An arginine in a surface loop is the landmark of this site on a thioredoxin family protein from the Bacteroidota/Chlorobiota group. The binder was an antibody Fv, with VH and VL each numbered sequentially along its own chain. All structures and binding effects described here were computed, and however plausible, none was measured.

Target sequence: MDVLIIATKDCSHRPILEKKMKEMDVEYTVKYVEDDPETMRKYQIRNSPNLVVNEELVFSPSPDRSLPSDEELKNFINRED

Starting design: VH: EVQLVESGGGLVQPGGSLRLSCAASGFTISDTEMSWVRQAPGKGLEWVATIRSRGGSTYYLDSVKGRFTISRDSSKNTLYLQMNSLRAEDTAVYYCAPGLSGGTGYWGQGTLVTVSS VL: DIQMTQSPSSLSASVGDRVTITCKASQNIEVFLAWYQQKPGKAPKTLIYLANRLETGVPSRFSGSGSGTDFTLTISSLQPEDFATYFCLQDSFEPLTFGQGTKVEIK

In silico complex, binder last:
Amino acid sequence: MDVLIIATKDCSHRPILEKKMKEMDVEYTVKYVEDDPETMRKYQIRNSPNLVVNEELVFSPSPDRSLPSDEELKNFINRED
Amino acid sequence: EVQLVESGGGLVQPGGSLRLSCAASGFTISDTEMSWVRQAPGKGLEWVATIRSRGGSTYYLDSVKGRFTISRDSSKNTLYLQMNSLRAEDTAVYYCAPGLSGGTGYWGQGTLVTVSS
Amino acid sequence: DIQMTQSPSSLSASVGDRVTITCKASQNIEVFLAWYQQKPGKAPKTLIYLANRLETGVPSRFSGSGSGTDFTLTISSLQPEDFATYFCLQDSFEPLTFGQGTKVEIK
């Protein structure tokens, strides 16, 4: 299972998402749009933070939702979905 | 080589309908976020609609919501804008562009829509 | 909705001049800003994306800077082909919004 967080360097919510991954004992990598425009274009990233599981973008923020819920995170990490 | 060719513009009376087409080559349209942007004569650029690559979510400028529909046909590699209940204020050159957020560098040449009695 | 305010609305400059155009967002858009060039009767052309990244084929005299709400497009040494109208775009959240444009004219 490959878990990738895509964010901006100054994102205030990225550390919260990372903490949740660590609490769930999930290995992950972080890529920053400022350093990796190719990844940004691949997933068509327009905001921060974003979650990619097995090369599928499963979460991006909206104006009223900056992070997924804990229930959503558990569902995204379940690879059988 | 990436190319985008808009067509379907013309003169139409208020309340009429037109369908704009944007034929794409050099990339797969269904893998790419696509947008329509318009420019009234002598004016600036105005975003009209977007269709996202995954899931196909659509977003519209408030003044066109309910009247315009953005769609695509993957088998023809073509983006569409169905425009109903046209008003004089919709008069503009309409451009299609992939990945406004990602910056692909390519816009179509535009197609003119004139809404006049 | 996020409003984009460009300054100036127009300017006159000579070949070789350094030109600076600014764009201010009404809300934090982080780095999700692009700059476009448009010549009369032509489609817009992308210059800069992610606030400071040069699009393929764009001359290195163009550069972008800024993050958050304040952004700048700079042309280090204006060339005859750079007389055009320039637009910024925020693409962080719908509706996507352009600045009103800056017309760069020959002095």

At the start, that arginine, Arg46, formed salt bridges with VH Glu33 and VL Glu94. VL Phe32 lay against it and neighbouring target residues, while VL Leu50 and Arg53 met a nearby helical stretch. Below, binder residues carry VH or VL, and unlabelled residues are the target's. Each variant was built on, and compared with, the best design so far, called the incumbent.

With VH G103Q, in CDR-H3, predicted binding improved. The glycine's backbone had hydrogen-bonded to Arg41, whereas the glutamine only grazed that residue. The bond from VH Gly102 to Arg41 also went, as did the contact of VL Phe32 with Ile45. These losses do not explain the gain, but the variant became the incumbent.

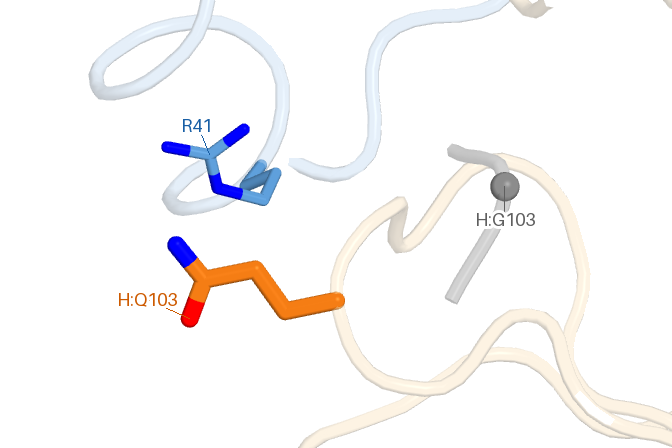
VH G103Q beside Arg41, with the old binder laid onto the new pose, the old side chain gray, the new one orange and target residues blue. These views use one predicted model apiece and draw its polar contacts as dashes; the text follows the consensus of the predictions, so the two can differ.

Grafting VL E30T onto the incumbent loosened its modelled grip. In CDR-L1, the glutamate had both touched Thr8 and hydrogen-bonded to it. Threonine kept only the touch, perhaps being too short for the bond. VL Phe32 regained Ile45, but VL Ser92 lost a backbone hydrogen bond to Asn47.

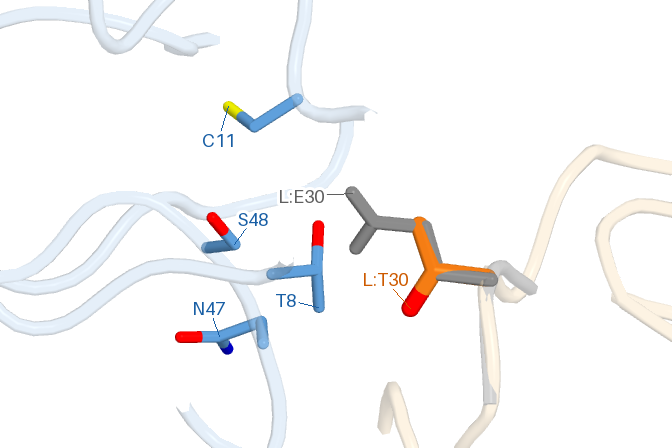
VL E30T with Thr8, Cys11, Asn47 and Ser48.

The predicted effect of VL F32S was that binding got much weaker. This CDR-L1 ring had spanned Thr8, Val33, Met40, Arg46 and Asn47. Serine offered only a hydrogen bond to the Arg46 backbone, and VH Glu33 stopped packing against Arg46. Even with a new bond from VL Glu30 to the Ser48 backbone, polar contacts apparently could not replace a broad nonpolar surface.

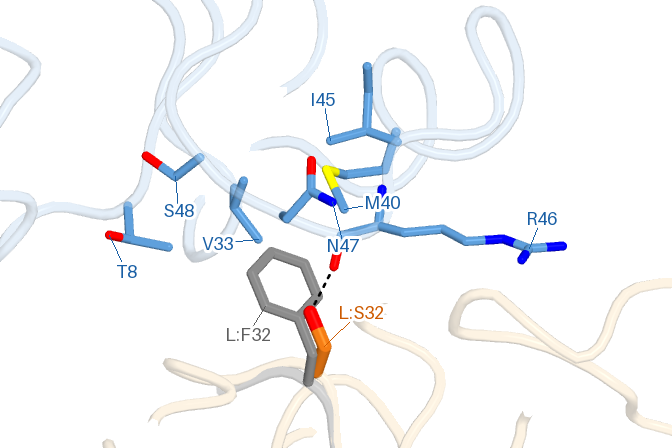
VL F32S amid Thr8, Val33, Met40 and Ile45 through Ser48.

Under VL F32I, predicted binding suffered. Isoleucine is hydrophobic, but of the ring's partners it reached only Arg46, suggesting that size and shape mattered too. VH Ser101 gained contact with Met40 and Gln44, and VL Asp91 a salt bridge to Arg46, without making up the difference.

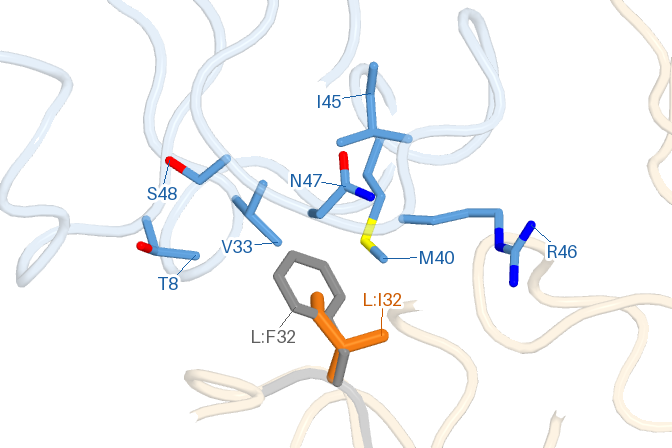
VL F32I amid Thr8, Val33, Met40 and Ile45 through Ser48.

Adding VL F93I, in CDR-L3, weakened the computed hold on the target. Phenylalanine had rested on Asn47, Ser62 and Pro63; isoleucine exchanged Asn47 for Pro61. VH Arg52 gained a hydrogen bond to the Pro61 backbone, and VH Tyr59 met Pro63. The contacts give no clear reason for the decline, though a flat ring may suit this proline-rich loop better than a branched chain.

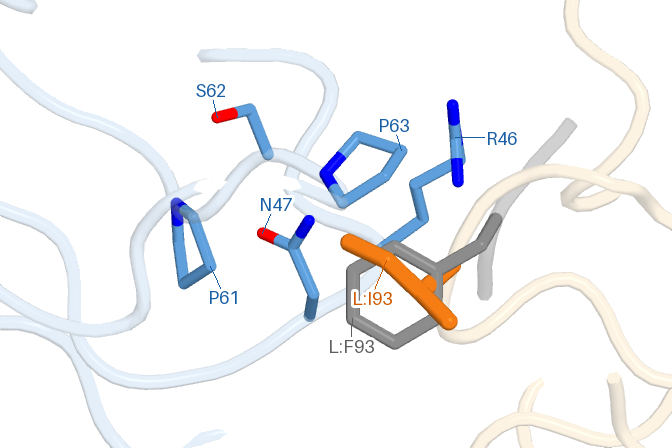
VL F93I with Arg46, Asn47, Pro61, Ser62 and Pro63.

VH E33D, in CDR-H1, was expected to strengthen binding. Aspartate preserved the salt bridge to Arg46 and the backbone hydrogen bond with Gln44, but packed against Gln44 instead of Arg46. VH Arg52 gained a bond to the Gln44 backbone, and VL Phe32 recovered Ile45. Shortening the acid by one methylene plausibly let its neighbours settle closer without sacrificing charge. VH G103Q/E33D became the incumbent.

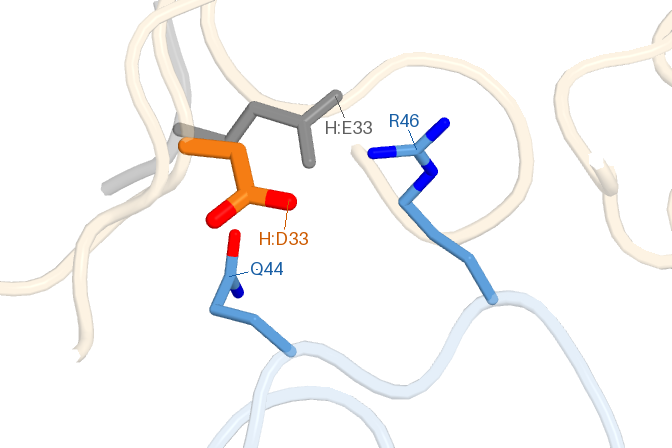
VH E33D with Gln44 and Arg46.

As for VL F93Y, predicted binding was essentially unaffected. The incumbent's phenylalanine touched Asn47, Pro61, Ser62 and Pro63, while tyrosine kept only Ser62 and Pro63. Set beside the isoleucine result, this suggested that an aromatic ring mattered more than the length of the contact list. The hydroxyl found no partner, and phenylalanine stayed.

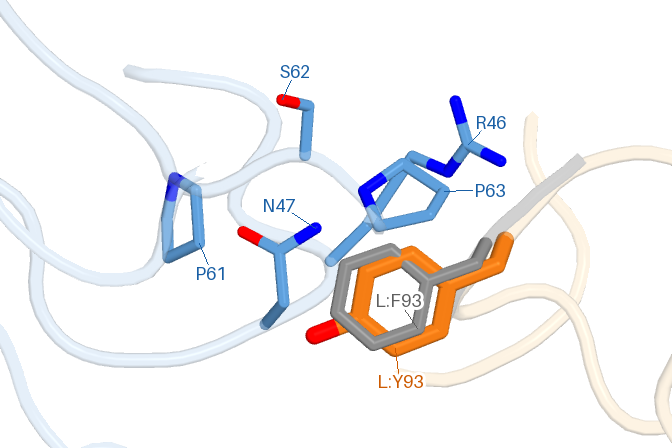
VL F93Y with Arg46, Asn47, Pro61, Ser62 and Pro63.

Grafting on VH G55R left the modelled grip about the same. The CDR-H2 glycine had no lasting contact with the target, and arginine merely brushed Glu56 and Leu57. An opposite charge nearby did not produce a salt bridge, and the change was not kept.

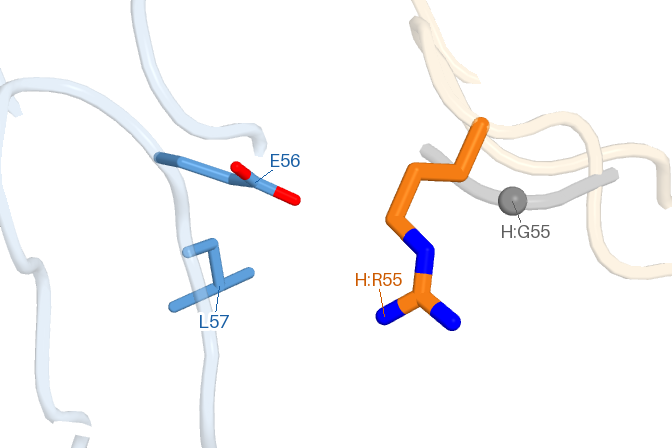
VH G55R near Glu56 and Leu57.

VL Y49L was predicted to make binding neither stronger nor weaker. This framework tyrosine had touched Arg41 in the starting design, but in the incumbent it had no stable contact, and neither did leucine. Elsewhere, VH Ser101 met Gln44 and bonded to the Ile45 backbone, and VL Asp91 formed a salt bridge with Arg46, all without net benefit. Tyrosine remained.

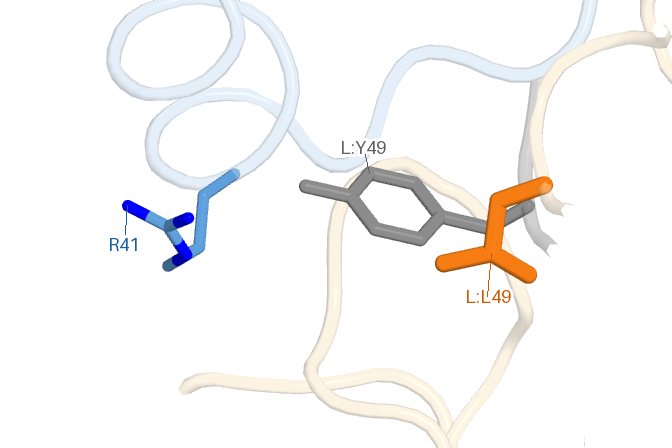
VL Y49L near Arg41.

With VL F32Y, predicted binding declined. Tyrosine retained the ring's contacts except Ile45 and added hydrogen bonds to Ser48 and the Asn47 backbone; VL Glu30 also bonded to Ser48. Burying a hydroxyl costs it its bonds to water, and making room for one may have displaced the ring. Either could explain why a richer network fared worse.

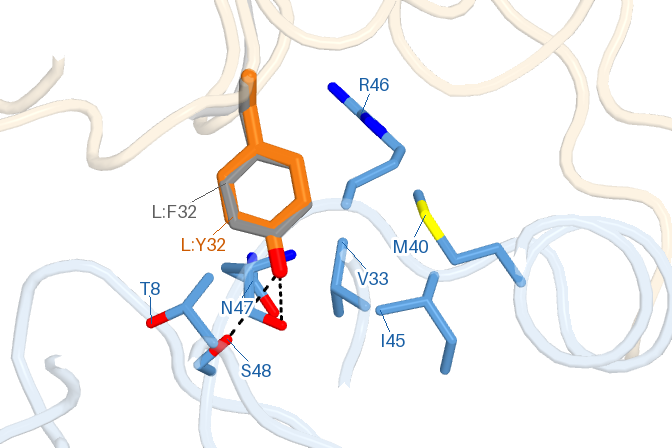
VL F32Y amid Thr8, Val33, Met40 and Ile45 through Ser48.

Introducing VH S53Q, in CDR-H2, left the computed hold much as it was. Serine had scarcely reached Gln44, whereas glutamine lay against it and hydrogen-bonded to the Lys42 backbone. Fixing a flexible side chain in place may have cost what those contacts earned, and the incumbent stood.

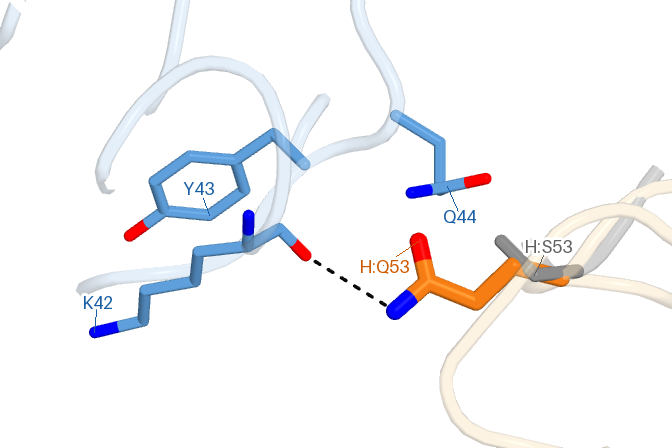
VH S53Q with Lys42, Tyr43 and Gln44.

The expected effect of VL F32Q was that binding got weaker. Glutamine touched only Arg46, abandoning the rest of the patch that the ring had covered. VH Arg52 came against Arg46, and VL Leu50 lost Val33. A flexible polar chain seemed a poor match for the nonpolar surfaces of Val33, Met40 and Ile45.

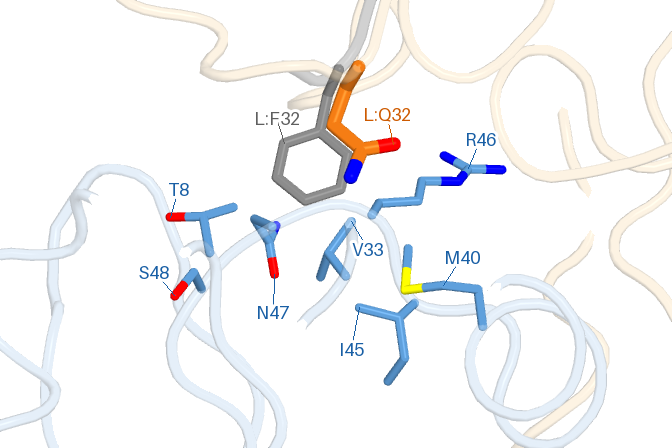
VL F32Q amid Thr8, Val33, Met40 and Ile45 through Ser48.

For VL E30N, predicted binding held roughly steady. Asparagine still touched Thr8 but traded the hydrogen bond to it for one to Asp10. Unlike threonine, it thus kept a polar link, which suggested that the negative charge itself was dispensable. Glutamate was retained.

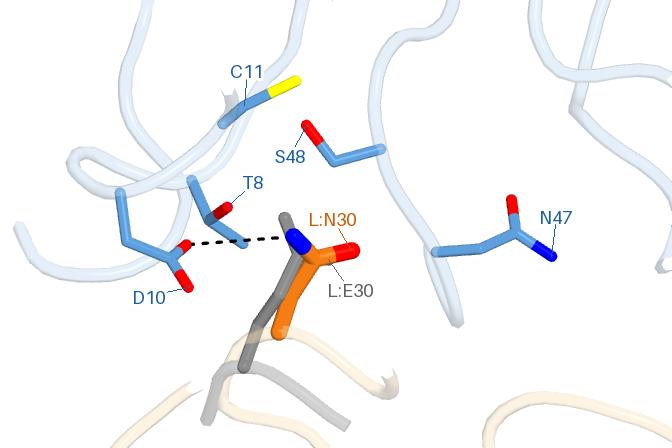
VL E30N with Thr8, Asp10, Cys11, Asn47 and Ser48.

Grafting VL F32I onto the incumbent, which now included VH Asp33, loosened the modelled grip. As before, the ring's broad footprint shrank to Arg46 alone. A hydrogen bond from VH Ser101 to Gln44 and the VL Asp91 salt bridge to Arg46 did not compensate, so the preference for phenylalanine held in both backgrounds.

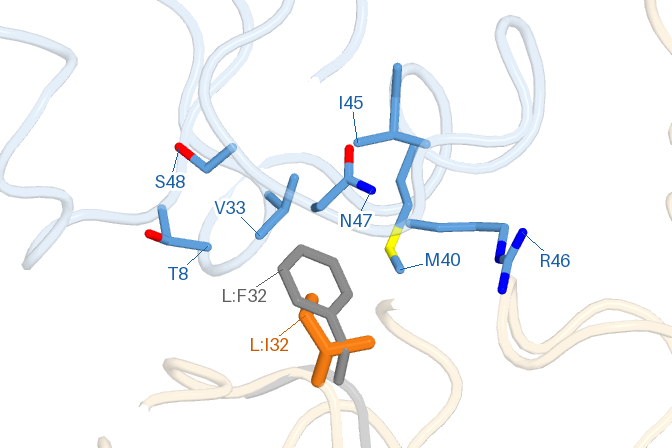
VL F32I, in the VH Asp33 background, amid Thr8, Val33, Met40 and Ile45 through Ser48.

VL R53N, in CDR-L2, was predicted to weaken binding. Arginine had lain along Pro37 and hydrogen-bonded to the Glu34 backbone; the shorter asparagine kept only Pro37. VH Arg52 lost its bond to Gln44, and VL Phe93 its contact with Ser62. Meanwhile VH Arg54 bonded to the Leu57 and Val58 backbones, and VH Gly102 to Arg41. Losing arginine's reach may have shifted the whole Fv unfavourably.

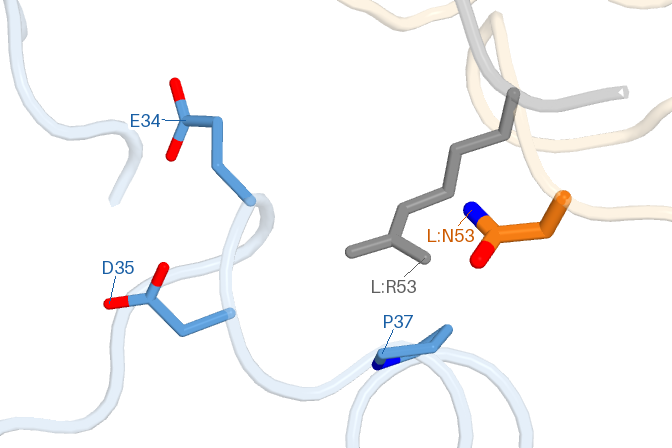
VL R53N with Glu34, Asp35 and Pro37.

With VL E30Y, predicted binding fell. Tyrosine touched Thr8 without glutamate's hydrogen bond, and VL Ser92 lost its backbone bond to Asn47. Threonine had incurred the same losses despite its very different size, which pointed to missing hydrogen bonds as the probable cause.

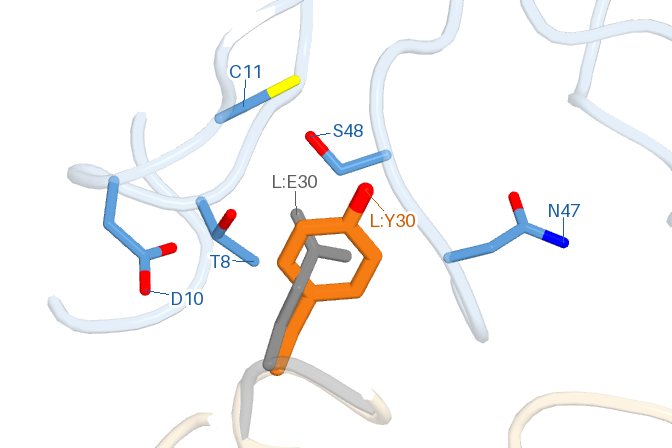
VL E30Y with Thr8, Asp10, Cys11, Asn47 and Ser48.

The best design overall was VH G103Q/E33D with VL unchanged. It was predicted to bind better than the start, with moderate confidence in the modelled interface. In that model, VH Gln103 did pack against Arg41.

Final design: VH: EVQLVESGGGLVQPGGSLRLSCAASGFTISDTDMSWVRQAPGKGLEWVATIRSRGGSTYYLDSVKGRFTISRDSSKNTLYLQMNSLRAEDTAVYYCAPGLSGQTGYWGQGTLVTVSS VL: DIQMTQSPSSLSASVGDRVTITCKASQNIEVFLAWYQQKPGKAPKTLIYLANRLETGVPSRFSGSGSGTDFTLTISSLQPEDFATYFCLQDSFEPLTFGQGTKVEIK

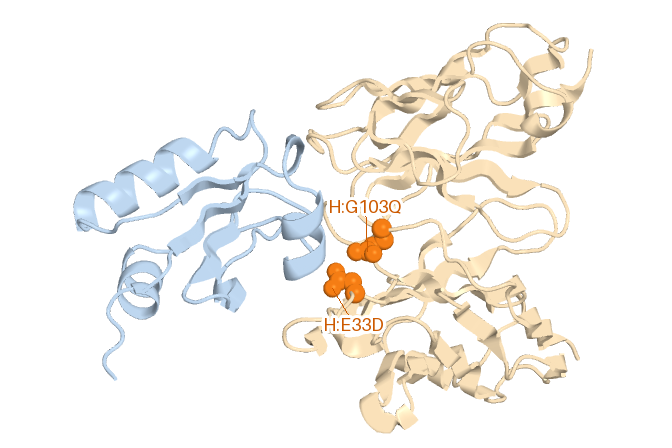
The final complex, with the target pale blue, the binder pale orange and the side chains that differ from the start as orange spheres.

For this target, the predictions favoured acids around Arg46, with aspartate preferred to glutamate at VH 33 and the untested VL Glu94 supplying another salt bridge. Above all they favoured phenylalanine at VL 32, covering Thr8, Val33, Met40 and Ile45 through Asn47. They also preferred an aromatic ring at VL 93 against Ser62 and Pro63, arginine at VL 53 reaching the Glu34 backbone, and a hydrogen-bonding glutamate or asparagine at VL 30. Glutamine beat glycine at VH 103, for unclear reasons, while the changes tried at VH 53, VH 55 and VL 49 made little difference. The predictions argued against shrinking or hydroxylating the VL 32 ring, putting isoleucine at VL 93, shortening VL 53, or leaving VL 30 without a polar partner.